The target is an AraC effector-binding domain-containing protein from bacteria.

Target sequence: MIIKIHFREKIVQPKIIESKPITLVGMSFYGDPFDTHAGWDEDNQIGLLWKRLFAFLQKDAVFSSLSQSSAWYEVHIHSEETQAKGLFEVFVGVIIELERVTDLPSQLLVKNLPASQYAIFTFKGEEINSDWEKILEAWMSESDYQSAGTYNFQYYDDRFKGLDRINESVLDVYIPIKKKSD

Starting minibinder sequence: GEAERRLIIELMIASLRLILSYVQARYRRNMAAGRVGSEADRRLNRKIRRRIRRLEAQIRRLQGLL

Co-folded model of the target and the binder:
């Protein structure tokens, strides 16, 4: 009798942290970034969003100063319309102390993320090209945690060297989590 | 400058790969749940497949700019 042994995929383990509220300053769009007929072939809405943010950096000394010493955040926010209609909010920006919010130009938006625990999935080298939703689902299903929100964010700092230096690059993805109810 | 342009392209590629992963997971869940038979199901799945194709094409175009 031959016993078949089912090998499970190795489950990637995130770091788990507790975080104070995060205040971000930046820019956003809301919509289907891929359902445009005019101009679609040349640009996508996420790239246009980053272009707008960086163009504003050229014009505003306060924002430029803030962004020099900060990591960059890209927040994906899901809603019922994401499931029903494919609509996303995408926010890009940098962290700011609450005391500095009143100094900001009106063109910039403030995004407040609540206090939360986070699962931090760190992708290094070729792992950056992984199917992260599959990795998240595998970990979440076997953990004591569940999702605590309808957003996730990408964290970009000096460790992100770009895809042409992928062996040297690090990208973190943050998922808000909470313990499962008893 | 050129460094900023390349950074923007790389940010777009990383973002689009994560969104592609999200959309593919939705498609897999629909298939696993048997949501394939009604006209509403078929219309939704066609929309999802089109989105996957567009994302893949956009990633390829962006990679070609590096």
């Amino acid at each position: 009798m031959i016993i078949k042994i089912h090998f499970r995929e190795k489950i990637v383990q995130p770091k788990i942290i507790e975080s104070k509220p995060i205040t971000l300053v930046g820019m956003s769009f809301y919509g289907d970034p891929f359902d445009t007929h005019a101009g679609w072939d040349e640009d996508n809405q996420i790239g246009l969003l980053w272009k707008r943010l960086f163009a504003f950096l050229q014009k505003d000394a306060v924002f430029s100063s803030l962004s020099q010493s900060s990591a960059w955040y890209e927040v994906h926010i899901h809603s019922e319309e994401t499931q029903a209609k494919g609509l996303f909010e995408v926010f890009v920006g940098v962290i700011i102390e609450l005391e500095r919010v009143t100094d900001l130009p009106s063109q910039l938006l403030v995004k407040n993320l609540p206090a939360s625990q986070y699962a931090i999935f760190t992708f290094k080298g070729e792992e950056i090209n992984s199917d992260w939703e599959k990795i998240l689902e595998a970990w979440m299903s076997e953990s004591d945690y569940q999702s605590a929100g309808t957003y996730n964010f990408q964290y970009y700092d000096d460790r992100f060297k770009g895809l042409d230096r992928i062996n040297e690059s690090v990208l973190d993805v943050y998922i808000p989590i909470k313990k499962k109810s008893d | 400058g050129e460094a900023e342009r390349r950074l923007i392209i790389e940010l777009m590629i990383a973002s689009l790969r994560l969104i592609l992963s999200y959309v593919q997971a939705r498609y897999r869940r629909n298939m696993a749940a048997g949501r394939v038979g009604s006209e509403a199901d078929r219309r939704l799945n066609r929309k999802i497949r089109r989105r996957i194709r567009r994302l893949e094409a956009q990633i390829r175009r962006l990679q070609g700019l590096l």

All structures and binding effects described here were predicted by computation, and none was measured.

## Trial 1: Positions 15 and 19

The first trial replaced S with L at position 15 and I with L at position 19, in helix 1 of the starting design, which had no reliable placement on the target. If tested, this variant should come out behind its parent. It could not be placed reliably either, so no contacts explained the result, and both replacements were dropped.

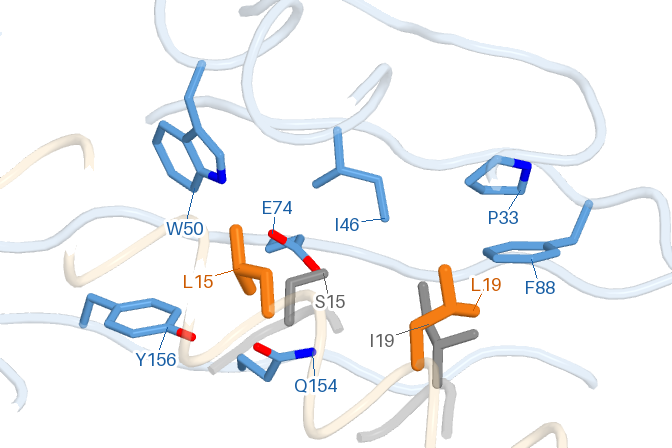
S to L at position 15 and I to L at position 19, with old side chains gray, new ones orange, and target residues including I46, E74 and F88 blue. In every panel, a dashed line is a polar contact in that particular model; some don't hold up in repeat predictions, and the text doesn't count them.

## Trial 2: Position 7

The binder was altered by L to R at position 7 in helix 1, where the leucine's partners were unknown. Its predicted grip loosened. The binding mode remained uncertain, leaving the cause open, and the leucine stayed.

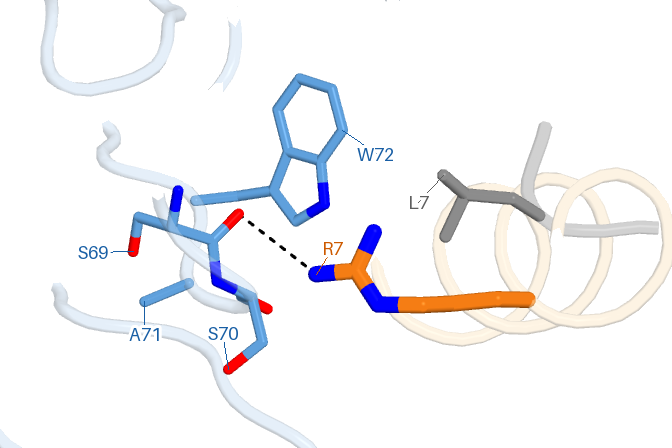
L to R at position 7, with the old binder laid onto the new pose beside target S69, S70, A71 and W72.

## Trial 3: Positions 28 and 61

R to K at position 28 in helix 1 was evaluated with R to A at position 61 in helix 2, neither arginine having dependable contacts. The computed call was unfavorable. Again there was no trustworthy complex to interpret, and the starting design remained the parent.

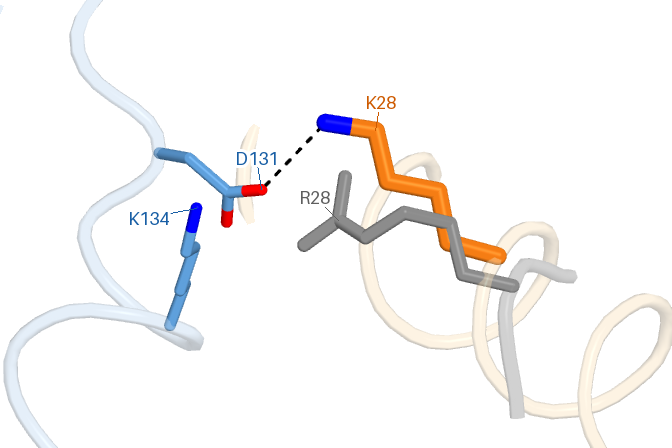
R to K at position 28, with target D131 and K134.

## Trial 4: Positions 16 and 61

Next came L to F at position 16 in helix 1 and R to H at position 61 in helix 2, both without established partners. This variant was predicted to perform far better than the parent, and it took over that role.

The binder now had a well-defined placement, with F16 against target P33, F34, N44 and I46, and H61 against target W40. A phenyl ring may have anchored helix 1 on this largely nonpolar patch, but the replacements came together and neither can take the credit alone.

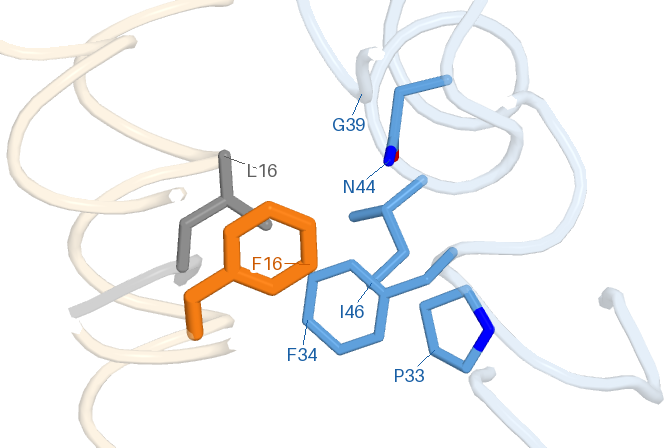
L to F at position 16, with target P33, F34, N44 and I46.

## Trial 5: Position 26

R to Q at position 26, late in helix 1, replaced an arginine that lay against target Q83 and hydrogen-bonded to its backbone. Bearing glutamine, the binder was expected to bind more strongly, and it became the parent.

Q26 kept the hydrogen bond without the packing. Perhaps a shorter, neutral side chain made that bond at less cost in flexibility and desolvation.

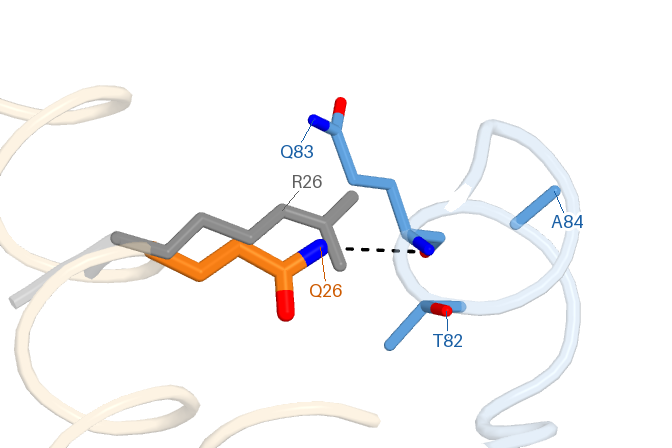
R to Q at position 26, with target T82, Q83 and A84.

## Trial 6: Positions 11 and 51

L to M at position 11 was paired with R to K at position 51. In helix 1, L11 had touched target W50, F54 and Y156, while R51 in helix 2 formed a salt bridge with target D32. If tested, the pair should come out about level with the parent, which was retained.

M11 kept those aromatic partners and added target F160, K51 preserved the bridge, and some packing shifted elsewhere. Both replacements probably conserved the chemistry that mattered.

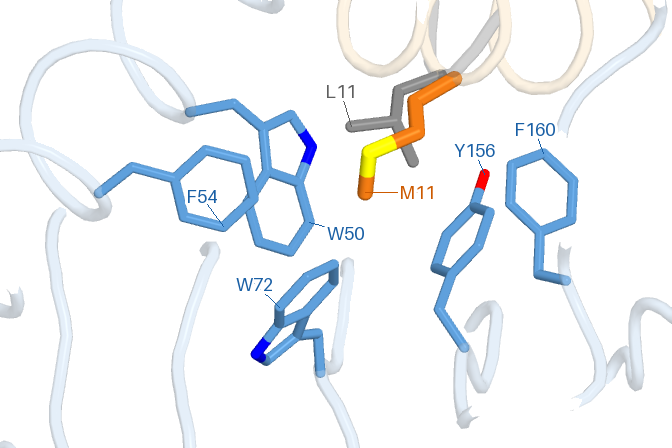
L to M at position 11, with target W50, F54, Y156 and F160.

## Trial 7: Positions 51 and 66

The binder received R to I at position 51 and L to I at position 66. R51 had paired with target D32, and the terminal L66 had rested on target L163. The modelled grip loosened greatly, and neither replacement was kept.

I66 still touched target L163, whereas I51 met target G86 and the salt bridge was gone. Losing that charge pair was a plausible cause, although the second replacement and rearranged contacts along helix 1 could also have contributed.

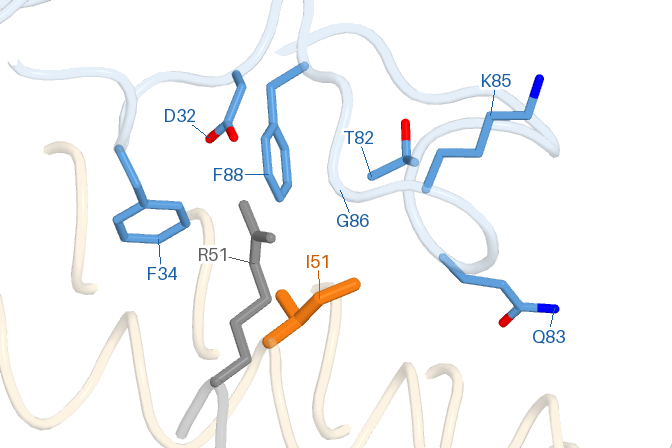
R to I at position 51, with target residues including D32, K85 and G86.

## Trial 8: Positions 7 and 28

L to V at position 7 and R to I at position 28 were evaluated together. Toward opposite ends of helix 1, L7 had contacted target F54 and W72, and R28 had formed salt bridges with target E133 and E137. The prediction was unfavorable, so the parent stood.

V7 reached only target F54, and I28 merely leaned on target E137. Shorter reach, lost charge pairing or the poorer helix propensity of beta-branched residues could each have been responsible.

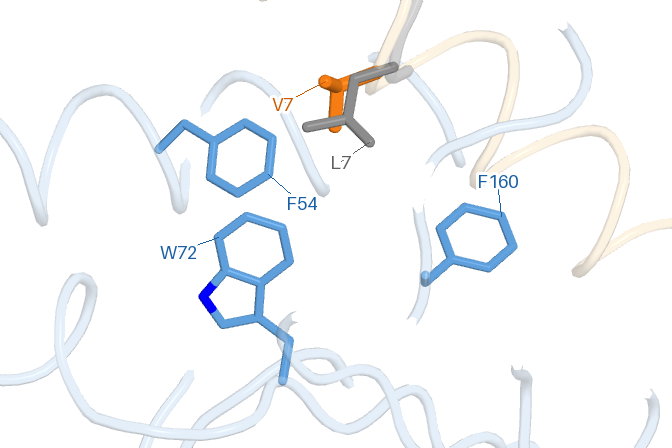
L to V at position 7, with target F54, W72 and F160.

## Trial 9: Position 12

M to W at position 12 changed a helix 1 residue lying against target N44 and G47. The variant was predicted to perform far worse than the parent and was set aside.

W12 kept both contacts and even hydrogen-bonded to target N44, while binder L66 left target L163. These contacts hardly explained so large a drop. Possibly the close approach at a target glycine suited flexible methionine better than a rigid indole.

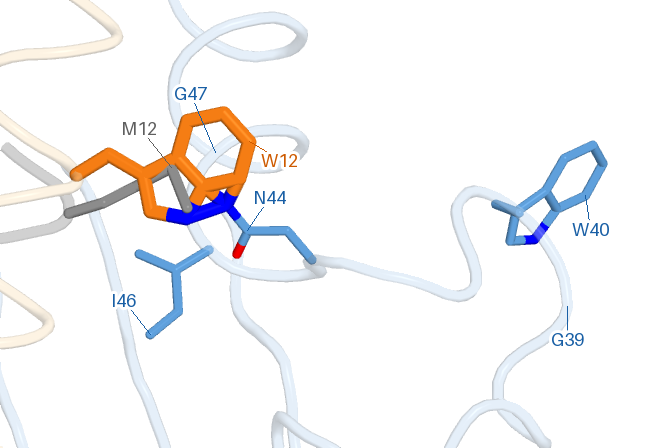
M to W at position 12, with target W40, N44, I46 and G47.

## Trial 10: Position 14

A to I at position 14 enlarged a helix 1 residue whose only contact was a hydrogen bond from its backbone to target Q154. With isoleucine, the binder was computed to bind more strongly, and the replacement was carried forward.

I14 nestled against target I128, Y156, F160 and L163. It probably filled a hydrophobic space that alanine left open, outweighing the loss of the hydrogen bond and of some packing by binder E10 and L66.

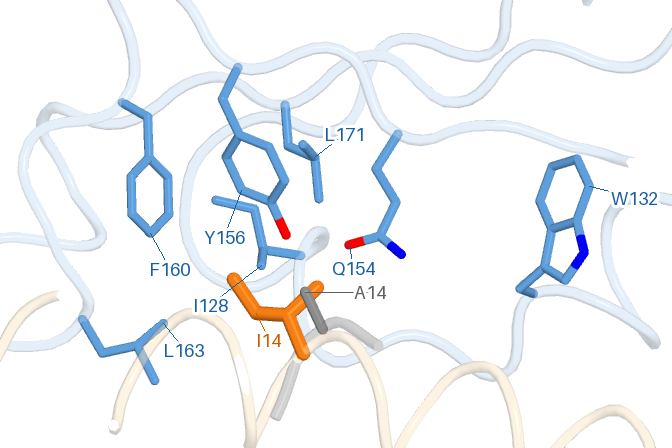
A to I at position 14, with target I128, Q154, Y156, F160 and L163.

## Trial 11: Position 19

I to Y at position 19 replaced a helix 1 side chain seated on target H76 and F88. In a test, this variant should finish roughly level with the parent, so isoleucine stayed.

Y19 kept target F88 and exchanged H76 for F34, while binder F16, Y22 and R51 each lost some packing. The ring seemed to redistribute contacts without a net benefit.

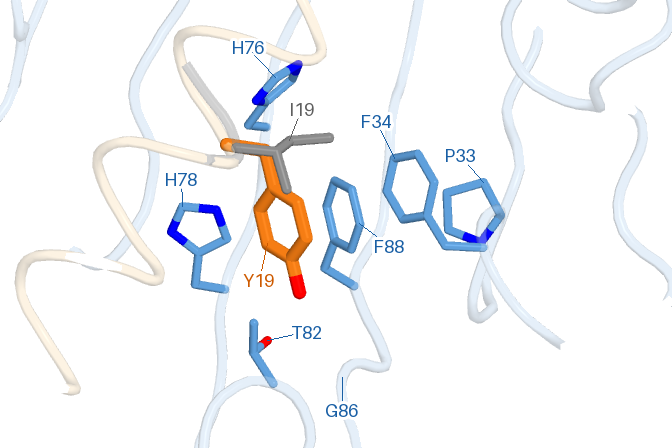
I to Y at position 19, with target F34, H76 and F88.

## Trial 12: Position 16

The binder was altered by F to I at position 16, where the ring touched target F34, N44 and I46. Its predicted grip stayed much as it was, and the parent was kept.

I16 only grazed target N44 and I46, while binder Q58 gained a hydrogen bond to the backbone of target P33. That bond may have compensated, or the ring may have been dispensable in this parent.

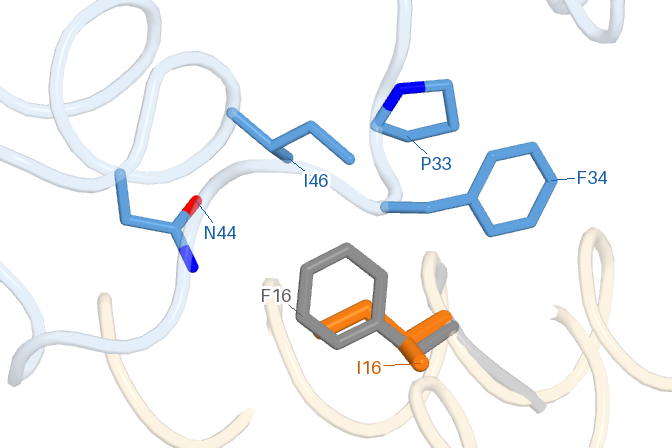
F to I at position 16, with target P33, F34, N44 and I46.

## Trial 13: Position 13

I to Y at position 13 was evaluated at a helix 1 site touching only target L163. The computed call was neutral, and the replacement was not adopted.

Y13 kept that contact and hydrogen-bonded to target N129, while binder R17 moved its bond from that residue's side chain to its backbone. A new polar contact here may have done little more than replace bonds to water.

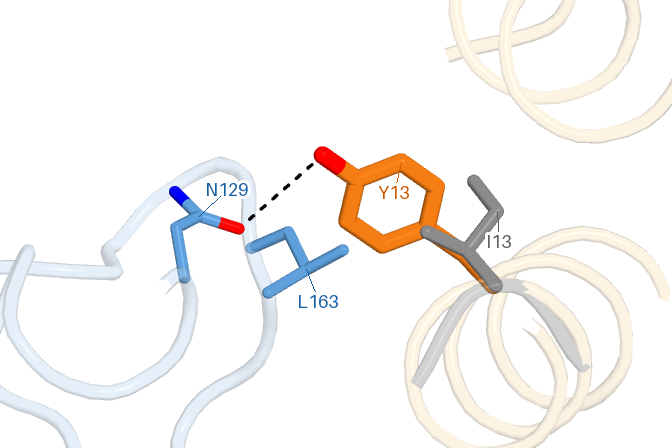
I to Y at position 13, with target N129 and L163.

## Trial 14: Positions 10 and 28

E to W at position 10 accompanied R to N at position 28, both in helix 1. E10 had touched target G162 and L163, bonding to the latter's backbone near the like-charged D164. R28 had bridged to target E137 while lying against the positive K134. The variant was predicted to perform on par with the parent, which stayed.

W10 spread across target I128, F160, G162, L163 and I166 and hydrogen-bonded to N129, while N28 hydrogen-bonded to target E137. Added packing and relief from repulsion may have been offset by the lost salt bridge and by contacts that binder E4 and I8 gave up.

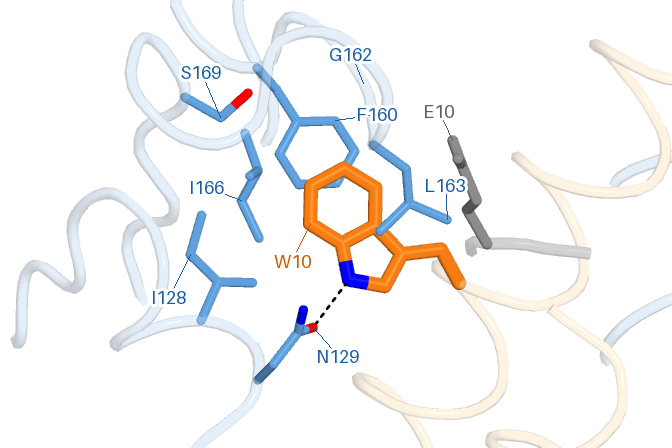
E to W at position 10, with target I128, N129, F160, L163 and I166.

## Trial 15: Position 58

Q to H at position 58 changed a residue in the binder's helix 2 that rested on target F34. Bearing histidine, the binder was expected to bind about as strongly as before, and the parent was retained.

H58 kept that contact, reached target W40 and hydrogen-bonded to its backbone. The contacts did not explain why these additions brought no gain.

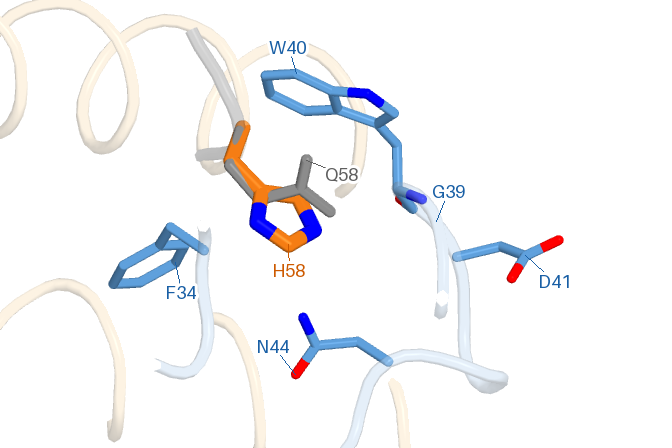
Q to H at binder position 58, with target residues including F34 and W40.

## The resulting design

The best design came from trial 10 and was predicted to bind far better than the start, with a well-defined interface. It carried A to I at position 14, L to F at position 16, R to Q at position 26 and R to H at position 61.

Final sequence: GEAERRLIIELMIISFRLILSYVQAQYRRNMAAGRVGSEADRRLNRKIRRRIRRLEAQIRHLQGLL

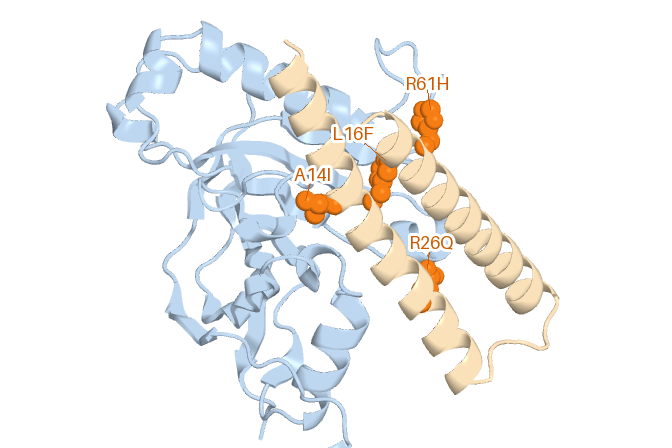
The final complex, with the target pale blue, the binder pale orange and side chains that differ from the start as orange spheres.

The predictions favored a hydrophobic face on helix 1, with L7, I8 and L11 against the target aromatics around F54, L18 on target W132, and isoleucine rather than alanine at position 14, beside target Y156 and F160. Position 16 accepted F or I in the final background, and position 19 accepted I or Y.

Around this face, the models favored polar partners: S15 for target E74 and H76, glutamine over arginine at position 26 for the target Q83 backbone, and arginines at positions 28 and 29 for target E137. Position 51 appeared to suit a long, positive side chain.

The clearest thing to avoid was tryptophan at position 12. Arginine at position 7 was also disfavored. Valine there, and aliphatic residues at positions 15, 28 and 51, were suspect, though each was tried only alongside another replacement. Rings at positions 10, 13 and 58 added contacts without improving predicted binding.